The binder covers a largely nonpolar surface of a cupin type-2 domain-containing protein, made mostly of β-strands and the loops beside them. Aliphatic and aromatic side chains line this surface, and its strand edges offer backbone hydrogen bonds.

Target sequence: MCAGLAACPPRTGYLACHRHTQAEIYYITAGSGVVVIDGTEHVVSKGAVVFIPGDAEHGVRNEGEESLEWFYVFPTAGFGDVVYRFSRETKL

Starting minibinder, 84 residues: VRNYVARSDDLQILAAMAEALLEALARADDDGDYSSVTQRFWAKVGDKEFEFYFIFESSHTEELRDLLEALLQNAKGFKFKKLR

Here is the predicted structure of the unmutated complex.
């Protein structure tokens, strides 16, 4: 298993919707925001533990005034096995 | 690429979370009612207390349990090798 920390800055922070075959857990350690799973929005705050099923499309938004911070956990030995697949709307 | 490496004390928090959630799931299985799993509960790591509440679909309970059991087993014996 591998785990990491993520942060979304206030007001404009987001994690683009994506999916991967691995299931994932988020544990929200600070702030509040929205986790989207397969199009369903879940309001989260400090203490929320979010289970993301394998291959579910998911993303994060922070429209609040505080940094949104969370642990994320994968069942794989490292992050190199996780292949992200994104929606086609994120072009620069 | 956004890759973050968890510290060992972060794994202790995750292990406490997994243990508490597995207990809550076991009680829900006995009752046939998963509504209590979404209530706030807490765990202690050292001198600090951490509150949790869970967001999951009950149709994925088996996949969730498997992941929590794996997390608990790995966190008890896990050491990071790629902290560089």
């Amino acid at each position: 298993m591998c785990a990491g920390l993520a942060a979304c800055p206030p007001r404009t922070g987001y994690l683009a919707c994506h999916r991967h075959t691995q299931a994932e857990i988020y544990y929200i350690t600070a702030g509040s925001g929205v986790v989207v799973i397969d199009g369903t929005e879940h309001v989260v705050s400090k203490g929320a533990v979010v289970f993301i099923p394998g291959d579910a499309e998911h993303g994060v938004r922070n429209e609040g005034e505080e940094s949104l911070e969370w642990f994320y956990v994968f069942p794989t030995a490292g992050f190199g096995d996780v292949v992200y697949r994104f929606s086609r709307e994120t072009k620069l | 690429v956004r890759n973050y490496v968890a510290r060992s004390d972060d794994l202790q928090i995750l292990a406490a979370m997994a243990e508490a959630l597995l207990e809550a799931l076991a009680r829900a299985d006995d009752d046939g009612d998963y509504s209590s799993v979404t209530q706030r509960f807490w765990a202690k790591v050292g001198d600090k207390e951490f509150e949790f509440y869970f967001i999951f679909e009950s149709s994925h309970t088996e996949e969730l349990r498997d992941l929590l059991e794996a997390l608990l087993q790995n966190a008890k014996g896990f050491k990071f090798k790629k902290l560089r």

All structures and outcomes here come from computation, not measurement. Each variant is built on the incumbent, the best design so far, and compared with it. Mutations are always in the binder, and target residues are labelled as such.

At the outset, the binder's second strand pairs with the target's backbone at G47, V49 and F51. Its first helix lies against target Y27, V49 and F71, and its third helix against target M1, I25, F51 and P75.

The model's output for F54R/L64I is impaired binding. In the incumbent, F54 on the second strand rests on target V49, and L64 in the third helix meets target F51. The variant cannot be placed reliably on the target. Arginine brings charge to a nonpolar contact and β-branched isoleucine suits helices less well than leucine, so either could be responsible.

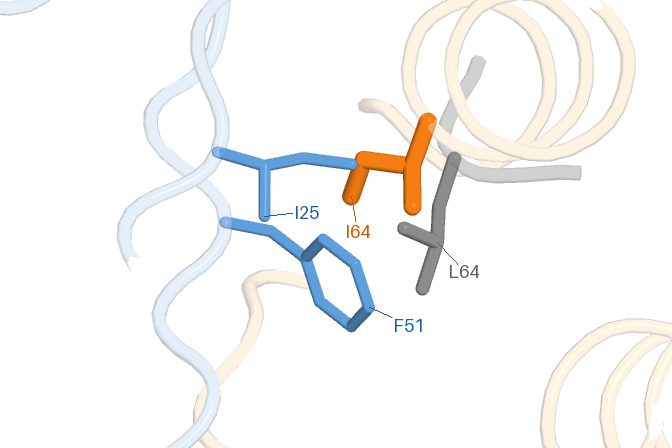
L64I near target I25 and F51, with the old side chain gray, the new one orange and target residues blue. Dashes in these pictures mark polar contacts in a single prediction; the text counts only contacts that most of the models share.

With E51N/F78Y in place, the binder is expected to bind about the same. Position 51 on the second strand only grazes the target, and loop position 78 brushes target M1 with either ring. Elsewhere, binder N3 gains a hydrogen bond to target Y72 while A70 loses target M1. The incumbent stays.

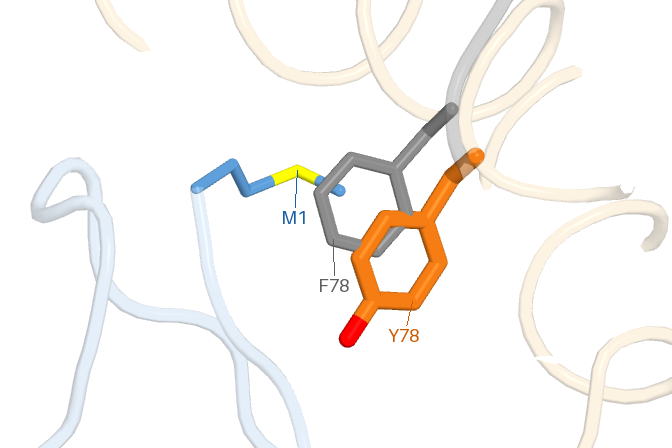
F78Y beside target M1.

Introducing Y4W is predicted to leave binding essentially intact. Tyrosine and tryptophan in this N-terminal loop both lean on target L5. The larger ring finds no new partner, and the mutation is dropped.

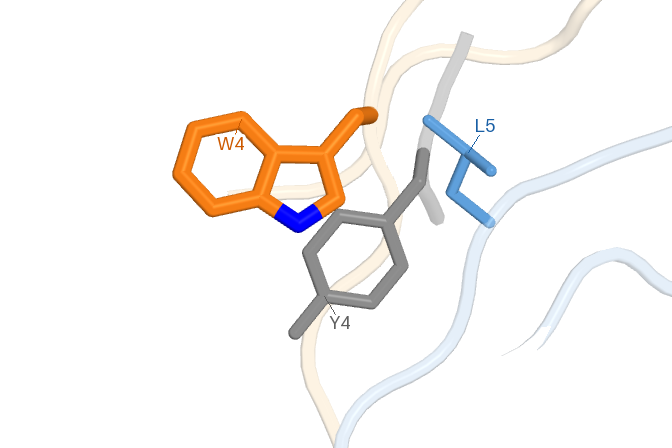
Y4W beside target L5, with the old binder laid onto the new pose.

Checked in silico, Y4L/F54L looks like a large upgrade. L4 keeps the contact with target L5, adds a backbone hydrogen bond to it, and reaches target A7 and E69. Binder V1 now settles against target C8, L15 and W70, while L54 holds target V49 as phenylalanine did. L68 loses target I25. A smaller residue at position 4 may let the N-terminus lie along the target's strand, though the two mutations cannot be credited separately. This variant becomes the incumbent.

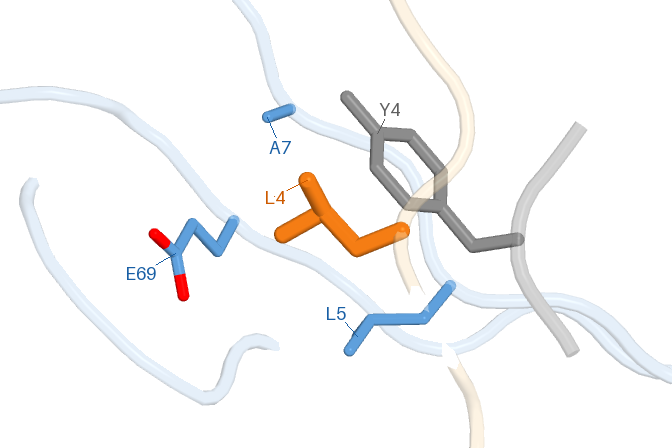
Y4L with target L5, A7 and E69, the old binder laid onto the new pose.

The computed result for M17L/K79I is weaker binding. L17 in the first helix keeps target V49 and adds Y27. In the third strand, however, K79 had backbone hydrogen bonds to target M1 and A3 and touched C2, whereas I79 makes no lasting contact. Isoleucine has the same backbone groups, so the loss suggests that the strand sits differently. Neither mutation is kept.

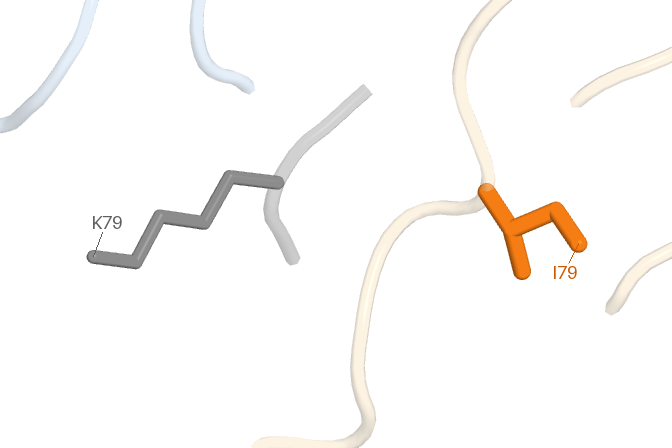
K79I, with the old binder laid onto the new pose and no target residue close enough to draw.

The A18S/S35R change is predicted to be neutral. These positions, in the first and second helices, do not engage the target before or after, which probably explains the tolerance. V1 loses target W70, and the incumbent stands.

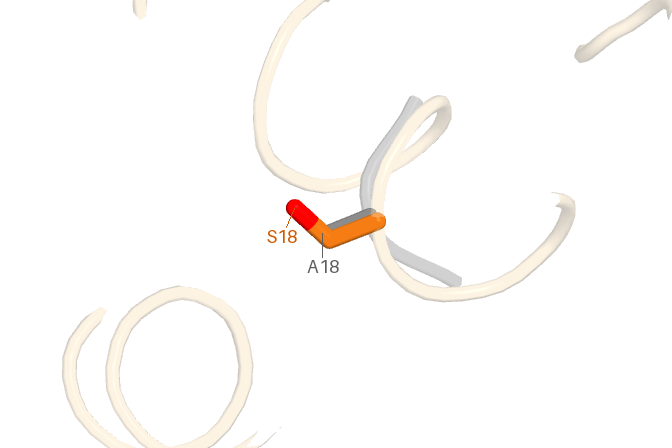
A18S, with no target residue near enough to draw.

For H60I, the model reports impaired binding. Both residues at this loop position touch target F51 and P53, and distant V1 loses target C8. The contacts do not readily explain the decline, but greater hydrophobicity is evidently not enough here. H60 stays.

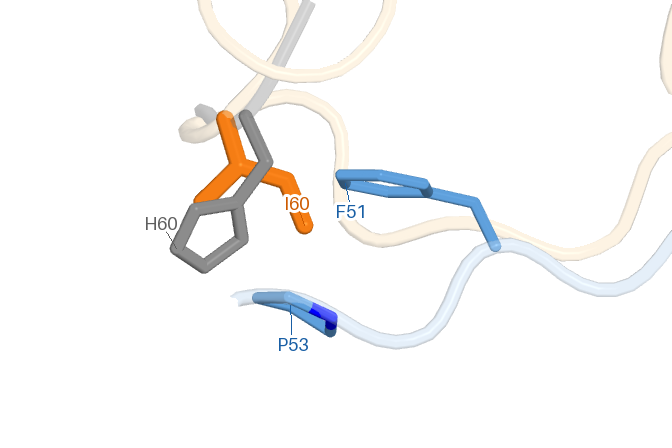
H60I against target F51 and P53.

With D10H, the binder plausibly binds much as before. Aspartate and histidine in the first helix both lie against target F71, suggesting that this contact does not depend on a negative charge. L4 loses target A7, and the mutation is not adopted.

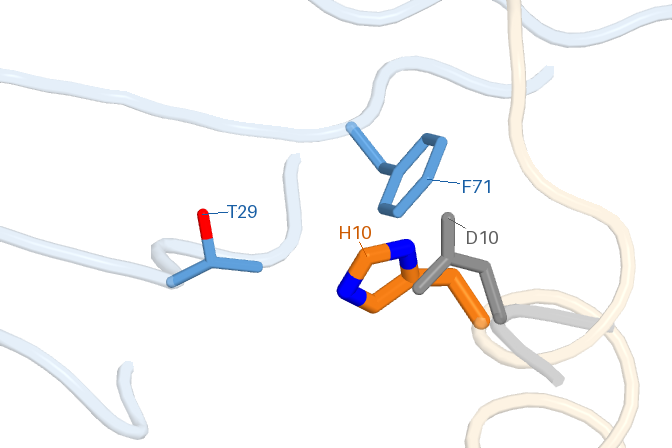
D10H near target T29 and F71.

Introducing F52L is expected to raise binding. On the second strand, F52 touched target Y27 and V49, while L52 touches Y27 and G47. Its neighbours rearrange: M17 reaches target Y27 and L21 reaches target V49, as I13 and L14 release Y27 and A6 releases target F71. N3 also meets target Y72. The smaller side chain may let the first helix fit more comfortably over the sheet. This is the new incumbent.

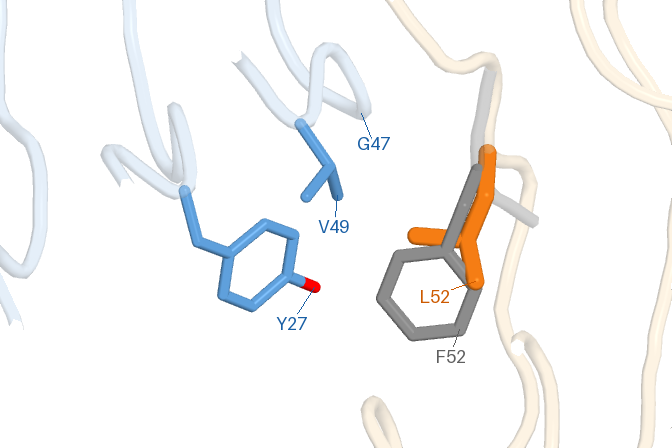
F52L among target Y27, G47 and V49.

In silico, M17A/Y53T looks like a large downgrade. Alanine gives up M17's contacts with target Y27 and V49. T53 preserves the second strand's pairing with target G47 and V49, but loses tyrosine's hydrogen bond to the target S45 backbone and its packing against G47 and A48. The pose shifts, and binder R40 loses its hydrogen bond to target S45. Both mutations remove useful-looking bulk, and both are discarded.

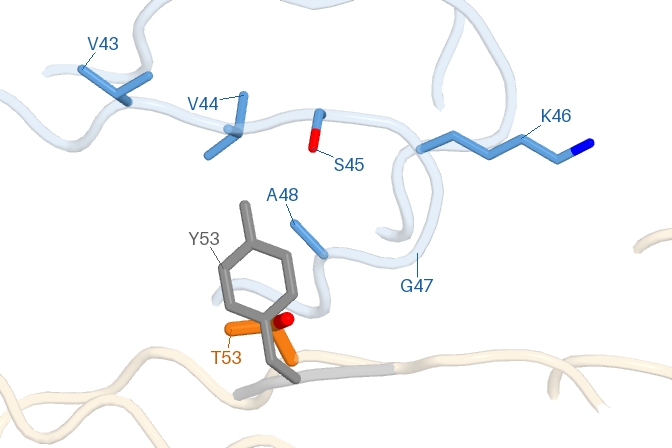
Y53T beside the target segment from V43 to A48.

For L67K, the computation gives much weaker binding. L67 in the third helix sits among target M1, I25 and P75, and with lysine no dependable bound arrangement emerges. Burying a charge among these nonpolar groups is the likely cost.

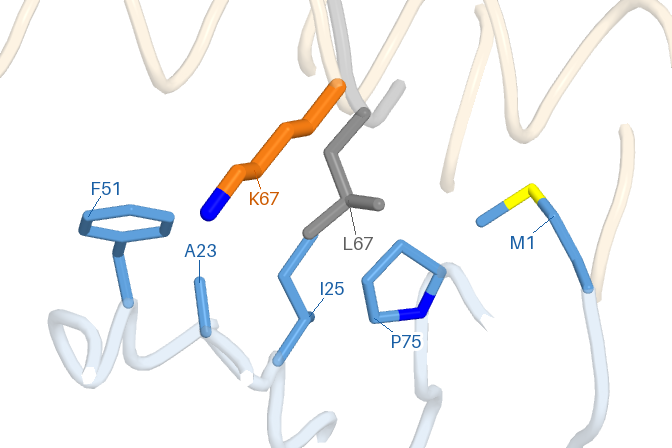
L67K with target M1, A23, I25, F51 and P75, the variant laid onto the earlier design's pose.

The L67P change is predicted to hurt binding severely. Again the model cannot settle on a complex. Proline is uncharged, but it reaches less far than leucine and lacks the backbone NH that a helix needs, so it probably underfills the site and distorts the helix. The incumbent keeps L67.

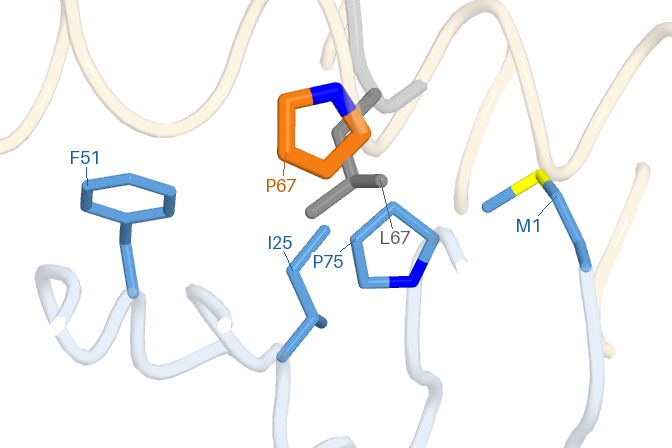
L67P with target M1, I25, F51 and P75, the variant laid onto the earlier design's pose.

Modelling L54F/H60V gives greatly impaired binding. Restored F54 still touches target V49, while V60 keeps target F51 but loses P53. Binder F50 also loses target Y27, although I13 gains it. The result fits a preference for histidine at 60, leucine at 54, or both, and the pair is set aside.

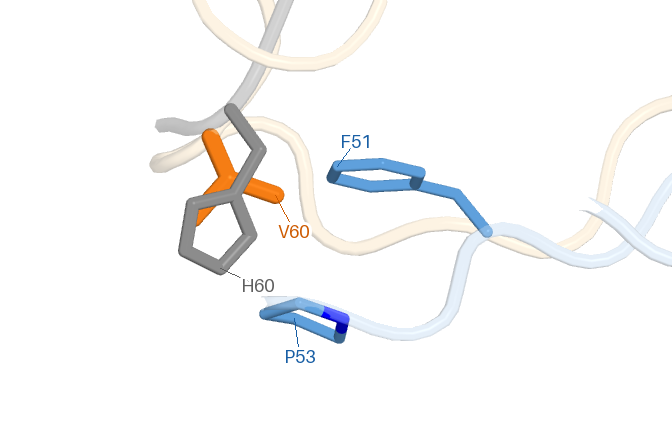
H60V near target F51 and P53.

With L21F in place, the binder is expected to bind far worse. Either residue in the first helix contacts target V49, and F78 even gains contacts with target M1, C2 and A3. The contacts do not account for the drop, though the ring may crowd the space between helix and sheet. L21 stays.

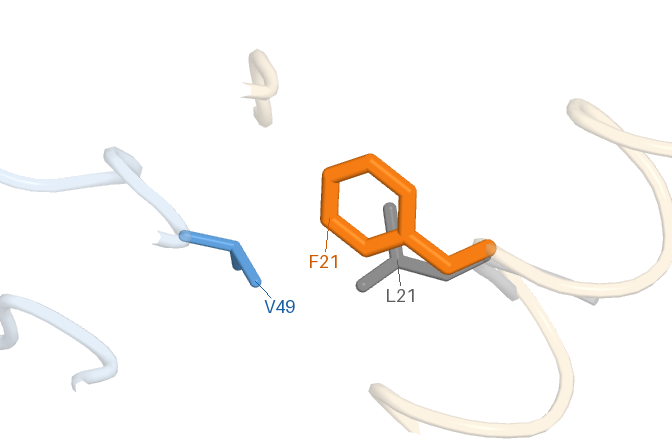
L21F against target V49.

Introducing V1I/Y53D is predicted to lower binding sharply. At the N-terminus, I1 keeps target C8 and L15 but loses Y14 and W70. D53 retains the strand pairing and touches target A48, yet loses the hydrogen bond to target S45 and the packing on G47. As with threonine, backbone pairing seems unable to replace the tyrosine side chain, although neither substitution is tested alone. The incumbent is unchanged.

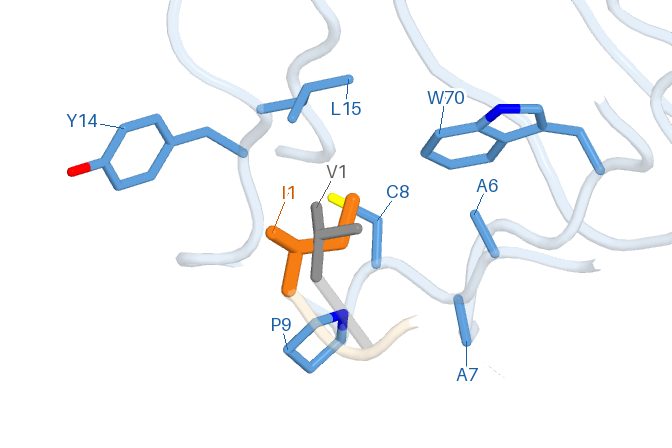
V1I among target residues including C8, Y14, L15 and W70.

Checked computationally, R2E/L64Q looks like a major downgrade. R2 in the N-terminal loop made a backbone hydrogen bond to target A7, whereas E2 only skims that strand. Q64 keeps target F51 but loses I25, placing a polar amide on a nonpolar patch. Either change could matter, and neither is carried forward.

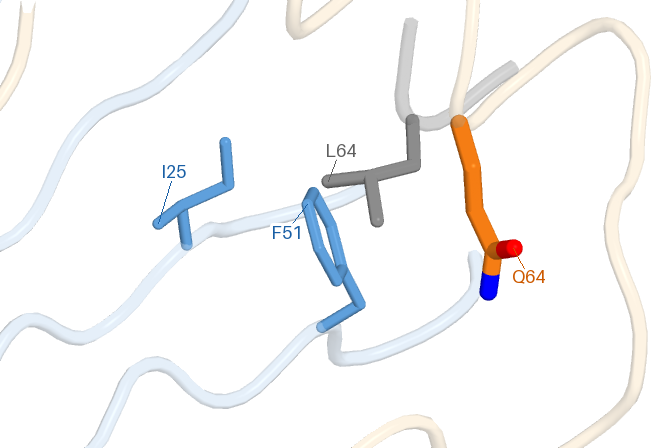
L64Q near target I25 and F51.

The computed outcome for F56L/A70T is roughly unaltered binding. Loop position 56 only brushes target F51 with either residue, and position 70 in the third helix keeps target M1. Both seem peripheral enough to accept modest changes. The incumbent remains.

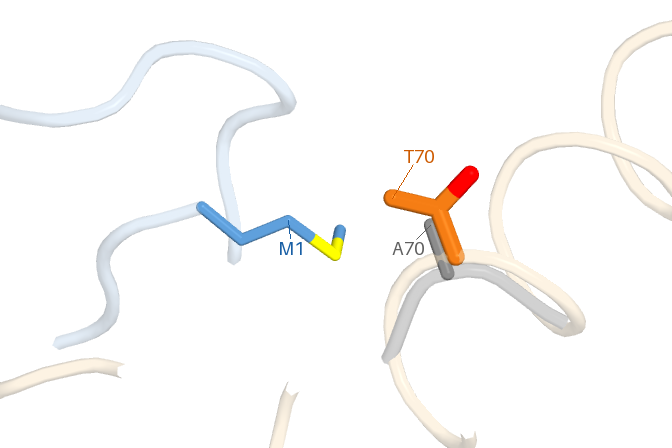
A70T beside target M1.

The L67F/F78V change is predicted to help binding. F67 keeps leucine's contacts with target M1, I25 and P75 and extends to A23, E24, F51, V73 and F74. V78 touches target M1 and C2, where F78 had no stable contact. Next door, K79 regains its backbone hydrogen bonds to target M1 and A3, while N74 loses M1. The ring plausibly fills a hydrophobic hollow that lysine and proline suit poorly, but valine may contribute too. Both mutations enter the incumbent.

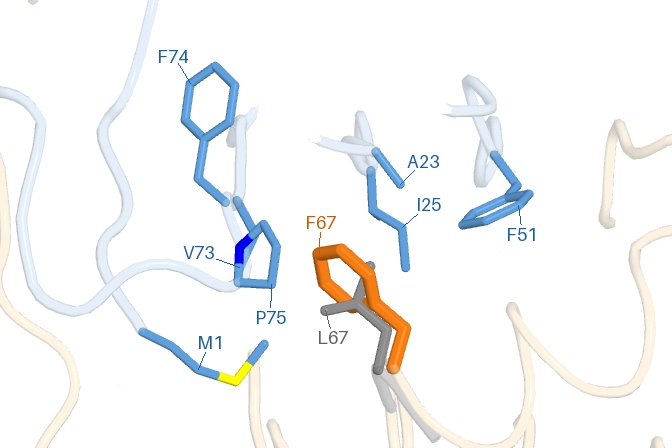
L67F among target M1, A23, I25, F51, V73, F74 and P75.

The model's output for N3A is impaired binding. N3 in the N-terminal loop lies against target Y72 and hydrogen bonds to it, whereas alanine merely grazes target L5. Losing this polar anchor is the likely cause, and N3 is retained.

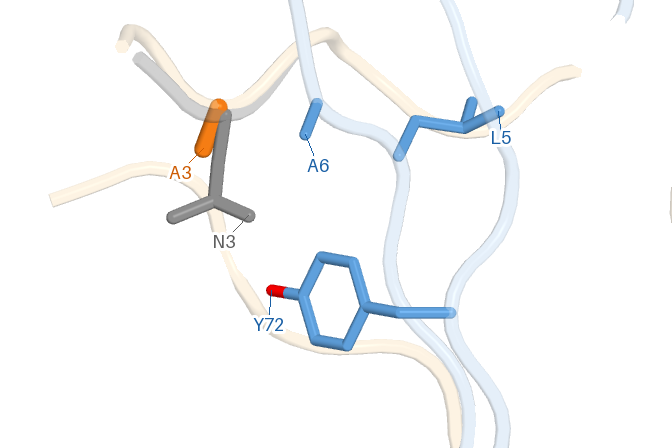
N3A near target L5, A6 and Y72.

The best design therefore carries Y4L/F52L/F54L/L67F/F78V. It is predicted to bind far better than the start, with a confidently modelled interface.

Final sequence: VRNLVARSDDLQILAAMAEALLEALARADDDGDYSSVTQRFWAKVGDKEFELYLIFESSHTEELRDFLEALLQNAKGVKFKKLR

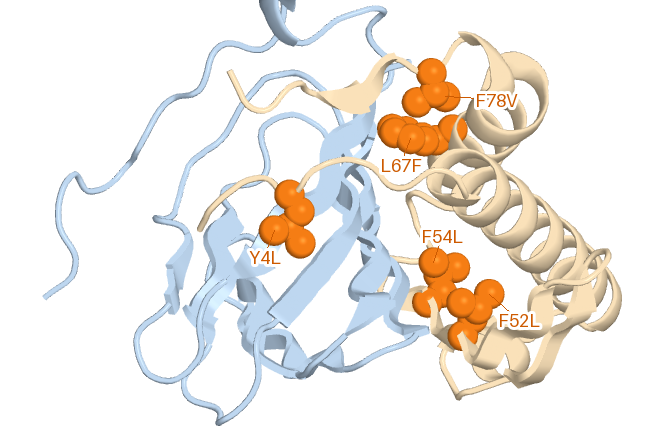
The final complex, with the target pale blue, the binder pale orange and side chains that differ from the start as orange spheres.

For this target, the predictions favor backbone pairing supported by well-fitted nonpolar side chains. Binder R2 and L4 pair with target A7 and L5, Y53 and I55 with target G47, V49 and F51, and K79 and K81 with target M1 and A3. Around target Y27 and V49, they favor medium-sized, flexible side chains: M17 and leucines at 21, 52 and 54. The hollow around target I25 and P75 appears to want a large hydrophobe at 67, with leucine nearby at 64 and a small valine at 78. Asparagine at 3 and tyrosine at 53 supply hydrogen bonds to target Y72 and S45, and histidine at 60 is preferred against target F51 and P53.

The predictions argue against lysine or proline at 67, phenylalanine at 21, alanine at 3 and β-branched residues at 60. With less certainty, since these mutations come in pairs, they also disfavor short side chains at 17 and 53, and polar or charged ones at 54 and 64.